# Designing an antibody Fv against the BAZ1A bromodomain

The target is the bromodomain of human BAZ1A (UniProt Q9NRL2): GGVHELSAFEQLVVELVRHDDSWPFLKLVSKIQVPDYYDIIKKPIALNIIREKVNKCEYKLASEFIDDIELMFSNCFEYNPRNTSEAKAGTRLQAFFHIQAQKL

The starting Fv, with VH and VL each numbered sequentially: VH: QVQLQESGPGLVKPSQTLSLTCTVSGYSISSGYYWHWIRQHPGKGLEWIGSIHRSGDTDYNPSLKSLVTISADTSKNQFSLKLSSVTAADTAVYYCARTDYYYGSHRYGMDVWGQGTTVTVSS VL: DIQMTQSPSSVSASVGDRVTITCKASQSISSYVAWYQQKPGKAPEPLIYDASSLESGVPSRFSGSGSGTDFTLTISSLQPEDFATYYCQQFYSTPYTFGQGTKLEIK

Modelled complex:
């Protein structure tokens, strides 16, 4: 990671946040709204956390950044059946991410 | 200012295909998030038929899955419902509706509805 | 499929009364519930989205609450124009099912 690589991570995160299917991923899932979520998902993560990690220069390799984003999608698909609004959004946002990640 | 208006034949014979169109004015359908069809049987509640996402992906009620097609025509600012092999059980008021999206906000619900169009299936 | 069960099926009330309508989901659905008002011969109109958020232009006497399986629509002081049928709908998973409705009638 140099300055250019960190700028690329930030730009990619901004593109994900602006996508209209980002709504399930902006913040961590609420335990109040979804009481059993953290019994099932052991490594929770969300776009706001990933963005903070970019801002704090916590990613040394592009693979570490990609792994966190893929974990975010994997958590969504593990918790949510395919016919849920969250899984549908996740599928579309992940496809968009794969296109954008080609620039890394 | 967004308006949705259903149109199509009010009377359809059994075994025919019901075709309805929702015309959207004051808003581009390509800007919306989801576009839905809903029906209400006489004296009964509401039933979701299906939806089309702005990407073109469709979701259908499993009870109607093999019989339903929803499509969009962005050049005419319209989306449509086709329901094949209709019976008297398909007699209902048919509504189209929108789900909108606000950046950074979850606003899942049907925020604009058409006025409805009555369809009767009868010999 | 997620079943949405409304209670009561009907309620008779007077202007000024506080009215509460409940909607119970057959499984946990987070906050993915909307509420609609429907007057005879008219399309449903949106009242509440995301369980508790008021749609634009809806009077503040309407409120929604709940998460998980139990949801409530409350009218704090009933007005003459509030006599209608009310529906909840879940948006957690397809098919996006409605409750069977609650008819609010003048006493």
């Amino acid at each position: 990671g140099g300055v250019h690589e960190l700028s690329a991570f930030e730009q990619l995160v901004v593109e994900l946040v602006r996508h209209d299917d980002s709504w399930p991923f902006l913040k961590l899932v609420s335990k109040i709204q979804v009481p059993d979520y953290y019994d099932i998902i052991k490594k929770p993560i969300a776009l706001n956390i990933i963005r903070e990690k970019v801002n704090k220069c916590e990613y040394k390799l592009a693979s570490e950044f990609i792994d966190d984003i893929e974990l975010m999608f994997s958590n969504c698909f593990e918790y949510n059946p395919r016919n849920t609004s969250e899984a549908k959004a996740g599928t579309r946002l992940q496809a968009f991410f794969h296109i954008q990640a080609q620039k890394l | 200012q967004v308006q949705l208006q259903e149109s199509g034949p009010g009377l359809v014979k059994p075994s025919q295909t019901l075709s309805l169109t929702c015309t959207v004015s004051g808003y581009s359908i390509s800007s919306g998030y989801y576009w839905h069809w809903i029906r209400q049987h006489p004296g009964k509640g509401l039933e979701w038929i299906g939806s089309i996402h702005r990407s073109g992906d469709t979701d259908y009620n499993p009870s109607l899955k093999s019989l339903v097609t929803i499509s969009a025509d962005t050049s005419k600012n319209q989306f449509s419902l086709k329901l094949s092999s209709v019976t008297a059980a398909d007699t209902a008021v048919y509504y189209c509706a929108r789900t909108d999206y606000y950046y950074g906000s979850h606003r899942y619900g049907m925020d604009v509805w058409g006025q409805g169009t009555t369809v009767t299936v009868s010999s | 499929d997620i079943q949405m069960t409304q209670s009561p099926s009907s309620v008779s009330a007077s202007v000024g009364d506080r009215v509460t309508i409940t909607c119970k989901a057959s499984q946990s659905i987070s906050s993915y519930v909307a509420w609609y008002q429907q007057k005879p011969g008219k399309a449903p109109e949106p009242l509440i989205y995301d369980a508790s958020s008021l749609e634009s232009g809806v009077p503040s006497r309407f409120s929604g609450s709940g998460s998980g399986t139990d949801f409530t629509l409350t009218i704090s002081s009933l007005q003459p124009e509030d006599f209608a049928t009310y529906y909840c709908q879940q948006f957690y998973s397809t098919p996006y099912t409605f409750g069977q409705g609650t008819k609010l009638e003048i006493k």

Every structure and binding outcome here is a prediction drawn from a modelled interface, not a measurement.

## Trial 1

Does pairing VH Tyr103Trp with VL Gln27Glu disrupt the binder's predicted association with the target?

Result: Yes, predicted association is severely disrupted, and the starting Fv remains the working design. Beforehand, VH Tyr103 in CDR-H3 rests against target Val17 and Arg18, while VL Gln27 in CDR-L1 has no lasting contact. The mutant cannot be placed reliably on the target, so contacts cannot show which mutation is responsible.

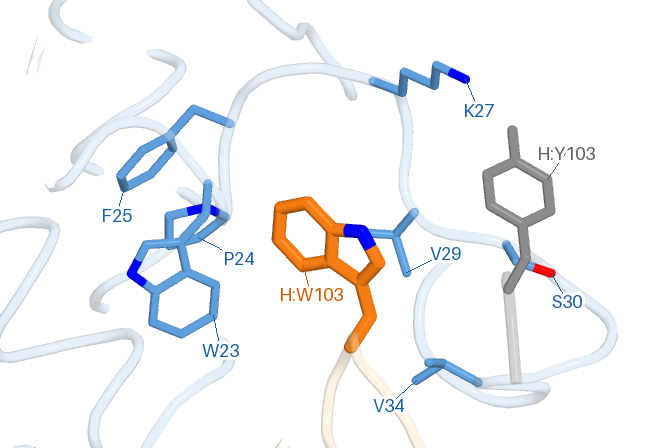
VH Tyr103Trp near target Trp23, Pro24 and Phe25, with the old binder overlaid on the new pose, the old side chain gray, the new one orange and target residues blue. Here and below, any dashes link polar atoms that lie close in one sampled model; the text goes by what most predictions agree on, which may be fewer bonds.

## Trial 2

Are VL Ser30Arg and VL Ser31Asn bad news for predicted binding?

Result: No, the news is neutral, and the working design stays. Both CDR-L1 serines only graze the target. VL Arg30 reaches farther, lying against target Val34 and forming a salt bridge with Glu86, whereas VL Asn31 finds no stable partner. Elsewhere, VH Tyr103 leaves target Val17, and VL Tyr96 loses its hydrogen bond to target Ser85. The gains and losses may cancel.

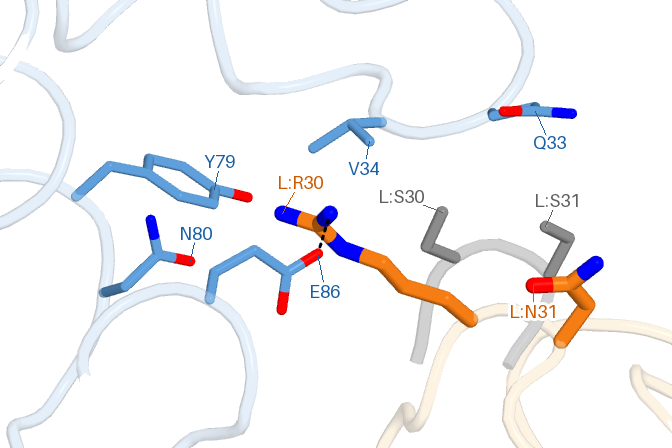
VL Ser30Arg and Ser31Asn with target Gln33, Val34 and Glu86.

## Trial 3

True or false: the variant with VH Tyr108Phe and VL Ser30Arg is predicted to bind less tightly than the working design.

Result: False; it is predicted to bind more tightly, and both mutations are carried forward. VL Arg30 again reaches target Val34 and Glu86, and VH Tyr103 again loses target Val17. In CDR-H3, VH Phe108 sits against target Trp23 and Ser85 as the tyrosine did. Shedding the hydroxyl may make that ring easier to bury. However, this variant also lacks the VL Ser31Asn of trial 2, so the phenylalanine cannot take sole credit.

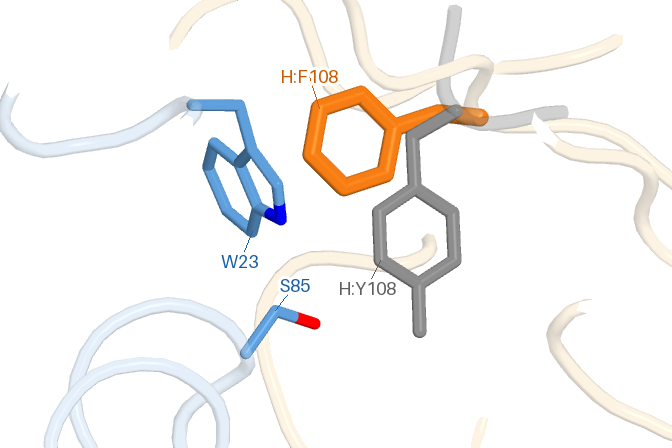
VH Tyr108Phe with target Trp23 and Ser85.

## Trial 4

Is the interaction with the target likely to be reinforced by VH His106Met and VL Ser31Thr?

Result: No, the modelled interaction is left much as it is, and neither mutation is kept. Methionine takes over the CDR-H3 histidine's contact with target Trp23, and VL position 31 stays unengaged. VH Tyr101 gains a hydrogen bond to the backbone of target Asp20, and VL Thr94 meets target Lys88, without evident benefit.

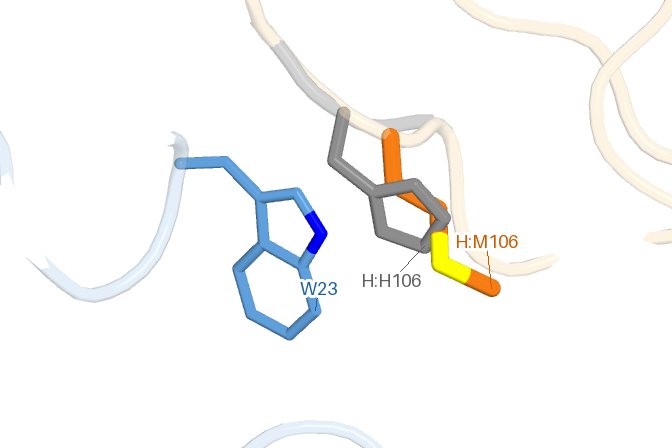
VH His106Met with target Trp23.

## Trial 5

Would VH Tyr103Trp, VH Phe108Tyr and VL Phe91Trp disrupt binding to the target?

Result: Yes, predicted binding weakens slightly, so the working design stands. Where VH Tyr103 has no stable contact, tryptophan lies against target Val17, Arg18 and Leu26 and hydrogen-bonds to the Val17 backbone. VH position 108 keeps its partners, and VL position 91 in CDR-L3 still bonds through its backbone to target Ser85. These contacts do not explain the decline, though the restored hydroxyl or the larger VL ring may carry a cost.

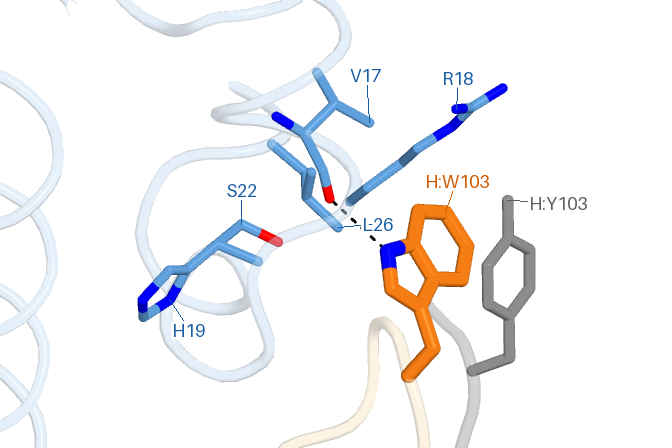
VH Tyr103Trp with target Val17, Arg18 and Leu26.

## Trial 6

Does combining VH Tyr102Glu, VH Tyr103Trp and VL Phe91Trp disrupt association with the target?

Result: No, predicted association is essentially unaffected, and the set is not adopted. VH Trp103 settles against target Val17 and Arg18 and hydrogen-bonds to both backbones, while VH Tyr101 gains a bond to the target Arg18 backbone. VH position 102 has no lasting contact in either form, and VL position 91 keeps its backbone bond. Extra hydrogen bonds need not help, perhaps because they replace bonds to water.

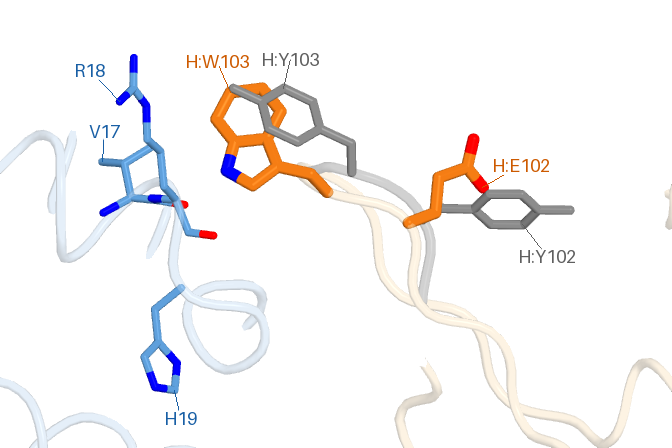
VH Tyr103Trp and Tyr102Glu with target Val17, Arg18 and His19.

## Trial 7

Are VH Tyr101Phe, VH His106Phe and VL Ser93Ala bad news for binding?

Result: No, predicted binding holds about level, and the working design is unchanged. Each new side chain inherits the old contacts: VH Phe101 with target Asp20, VH Phe106 with target Trp23, and VL Ala93 in CDR-L3 with target Asn83 and Thr84. VH Tyr34 loses its hydrogen bond to target Arg92, which could mask a small gain.

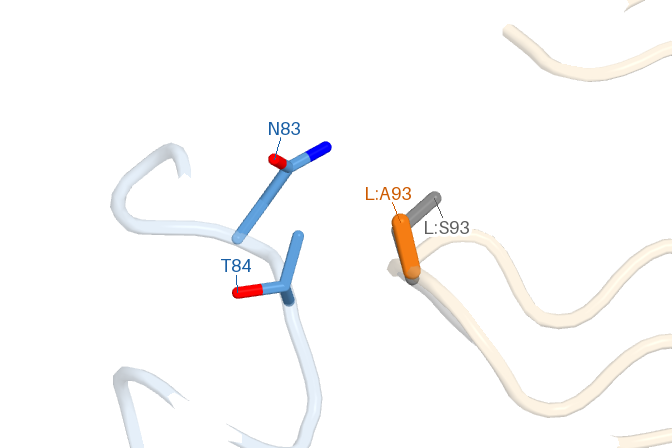
VL Ser93Ala with target Asn83 and Thr84.

## Trial 8

Is the interaction likely to be reinforced by VH Gly104Val?

Result: No, it is predicted to stay about the same, and glycine is retained. Neither residue at this CDR-H3 position holds onto the target. VH Arg107 replaces VH His106 against target Trp23, suggesting that the less flexible valine rearranges the loop without improving its fit.

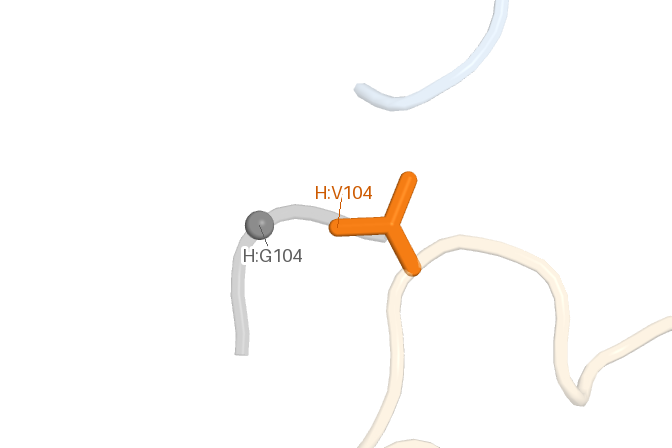
VH Gly104Val, with the old binder overlaid on the new pose and no target residue near enough to draw.

## Trial 9

True or false: the variant with VH His106Phe, VL Ser31Thr and VL Ser93Ala is expected to bind less tightly than the working design.

Result: False; it is expected to bind slightly more tightly and becomes the working design. The partners are unchanged: VH Phe106 meets target Trp23, VL Ala93 meets target Asn83 and Thr84, and VL Thr31 has none. Less polar side chains may suit the two packing sites. Yet the same pair is neutral alongside VH Tyr101Phe in trial 7, so the small gain belongs to the combination.

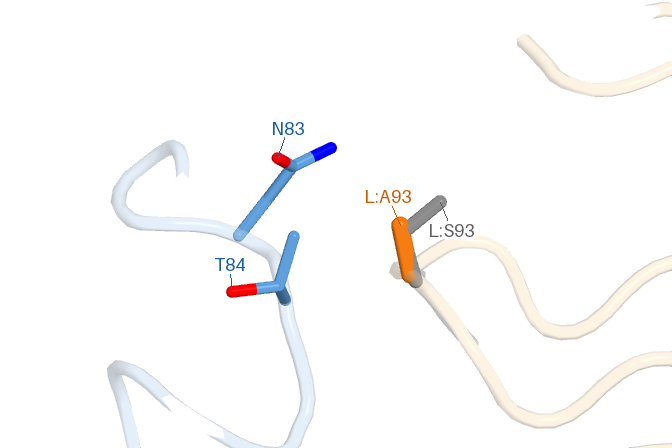
VL Ser93Ala beside target Asn83 and Thr84.

## Trial 10

Would VH Tyr102Glu, Tyr103Trp and Met110Leu disrupt binding to the target?

Result: No, they enhance predicted binding, and all three CDR-H3 mutations are carried forward. VH Tyr103 only brushes target Val17 and Arg18. Tryptophan packs against both, reaches target Leu26 and hydrogen-bonds to the Val17 backbone. Its broad ring and NH donor plausibly suit this helix end, but similar contacts bring no net gain in trials 5 and 6. VH positions 102 and 110 have no stable target contact before or after, so any contribution from them is probably indirect.

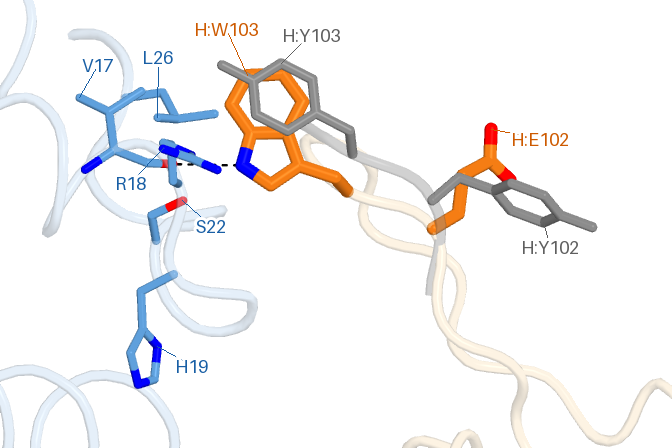
VH Tyr103Trp and Tyr102Glu with target Val17, Arg18 and Leu26.

## Trial 11

Does pairing VH Tyr33Lys with VH Tyr34Glu disrupt association with the target?

Result: No, computed association hardly changes, and both CDR-H1 tyrosines stay. VH Lys33 trades packing against target Asp20 and hydrogen bonds to Asp21 and Trp23 for a salt bridge with Asp20. VH Glu34 gives up the bond to target Arg92 and only skims Lys88. VH Trp103 also loses target Val17 and Arg18. The salt bridge may compensate, together with new contacts from VH Tyr101, VL Tyr32 and VL Tyr96 to target Asp21, Trp23 and Lys88, respectively.

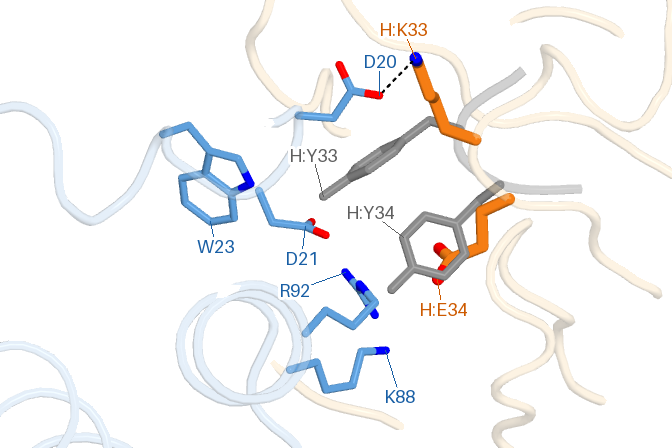
VH Tyr33Lys and Tyr34Glu with target Asp20, Asp21, Trp23, Lys88 and Arg92.

## Trial 12

Are VH Ser105Thr, VL Glu55Gln and VL Phe91Trp bad news for binding?

Result: No, the prediction is neutral, and none is kept. VH position 105 loses only a glancing contact with target Trp23, and VL position 55 in CDR-L2 remains unengaged. VL position 91 bonds to target Ser85 through its backbone, which either aromatic residue can supply.

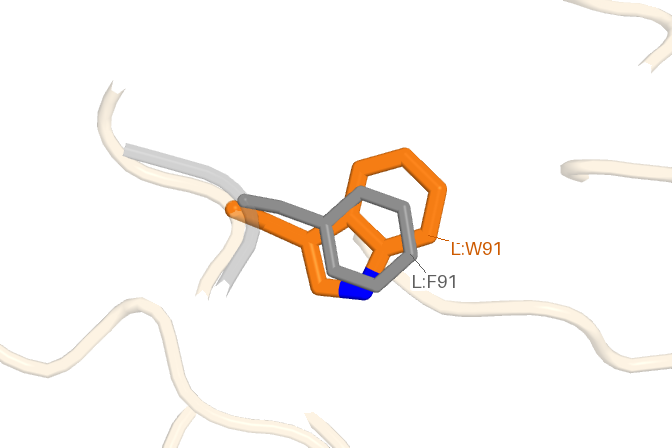
VL Phe91Trp, with no target residue near enough to draw.

## Trial 13

True or false: the VL Thr94His variant is predicted to bind less tightly than the working design.

Result: True, predicted binding is weaker, so threonine stays in CDR-L3. Histidine preserves the main-chain hydrogen bonds to target Asn83 and the contact with Lys88, but the bond from the threonine hydroxyl to the Asn83 backbone disappears. VH Asp59 also stops packing against target Lys88. Gains elsewhere, including a salt bridge from VH Asp57 to target Arg92, do not make up the difference. This lone mutation suggests that a compact hydroxyl-bearing side chain fits here better than a bulky ring.

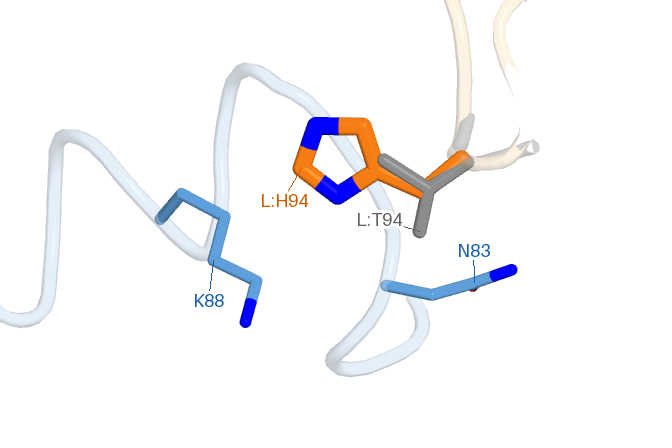
VL Thr94His with target Asn83 and Lys88.

## Trial 14

Is the interaction likely to be reinforced by VH Tyr101Phe, VH Leu110Met and VL Phe91Trp?

Result: No, the modelled interaction is about as strong as before, and the working design stands. VH Phe101 still meets target Asp20, VH Met110 has no stable partner, and VL Trp91 keeps the backbone bond to target Ser85. VL Thr94 loses its side-chain bond to target Asn83 here too, so that loss alone may not explain trial 13.

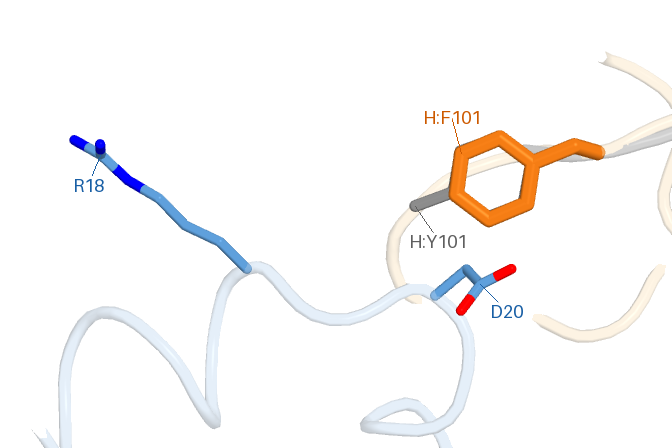
VH Tyr101Phe with target Arg18 and Asp20.

## Trial 15

Would VH Leu110Phe, VL Glu55Gln and VL Phe91Trp disrupt binding to the target?

Result: Yes, predicted binding is disrupted, and the set is dropped. The mutated positions neither gain nor lose target contacts, but VH Trp103 loses its hold on target Val17 and Arg18, while VL Thr31 picks up target Gln33. Both VL mutations are tolerated in trial 12, so suspicion falls on VH Phe110, whose bulk may shift CDR-H3 from its base.

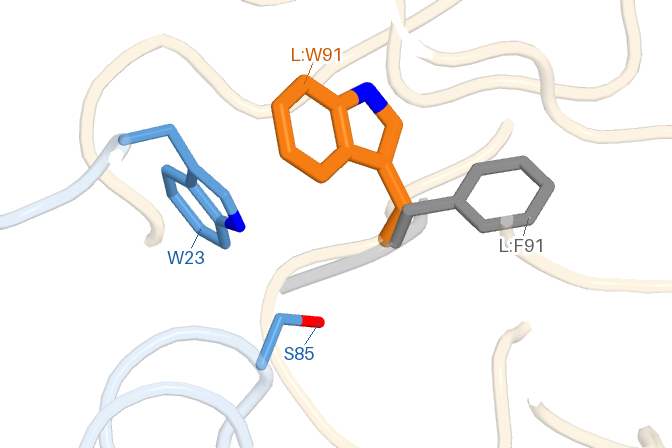
VL Phe91Trp with target Trp23 and Ser85.

## What does this target want from a binder?

The best design overall comes from trial 10: VH: QVQLQESGPGLVKPSQTLSLTCTVSGYSISSGYYWHWIRQHPGKGLEWIGSIHRSGDTDYNPSLKSLVTISADTSKNQFSLKLSSVTAADTAVYYCARTDYEWGSFRFGLDVWGQGTTVTVSS VL: DIQMTQSPSSVSASVGDRVTITCKASQSIRTYVAWYQQKPGKAPEPLIYDASSLESGVPSRFSGSGSGTDFTLTISSLQPEDFATYYCQQFYATPYTFGQGTKLEIK

It carries VH Tyr102Glu, Tyr103Trp, His106Phe, Tyr108Phe and Met110Leu, plus VL Ser30Arg, Ser31Thr and Ser93Ala. Its interface is modelled with confidence, and its predicted binding is far better than that of the starting Fv.

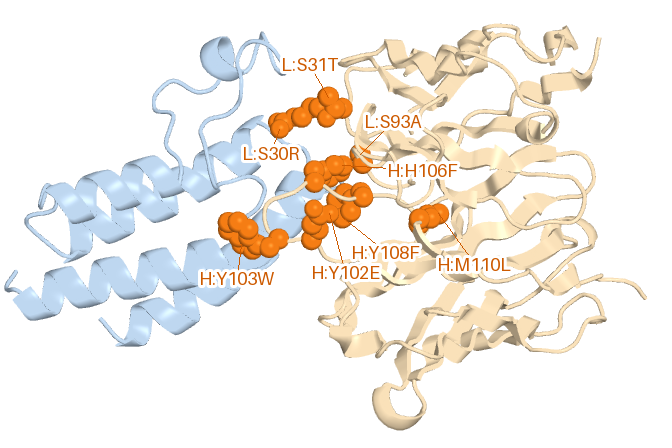
The whole final complex, with the target pale blue, the binder pale orange and side chains that differ from the start as orange spheres.

The predictions favor an aromatic CDR-H3, with phenylalanines at VH 106 and 108 against target Trp23 and tryptophan at VH 103 against target Val17, Arg18 and Leu26. They also favor arginine at VL 30, pairing with target Glu86. Each of these gains comes as part of a combination.

CDR-L3 holds target Asn83 to Ser85 largely through its backbone, with a small residue at VL 93 and threonine preferred at VL 94. Complementary charges persist from the start, with VH Arg54 facing target Asp20 and VH Asp59 facing target Lys88. VH Tyr33 and Tyr34 add hydrogen bonds, though a charged pair is tolerated there.

The predictions argue against histidine at VL 94 and, less certainly, phenylalanine at VH 110 or a return to tyrosine at VH 108. VH Tyr103Trp paired with VL Gln27Glu fares badly in the starting Fv, and no variant with tryptophan at VL 91 improves predicted binding.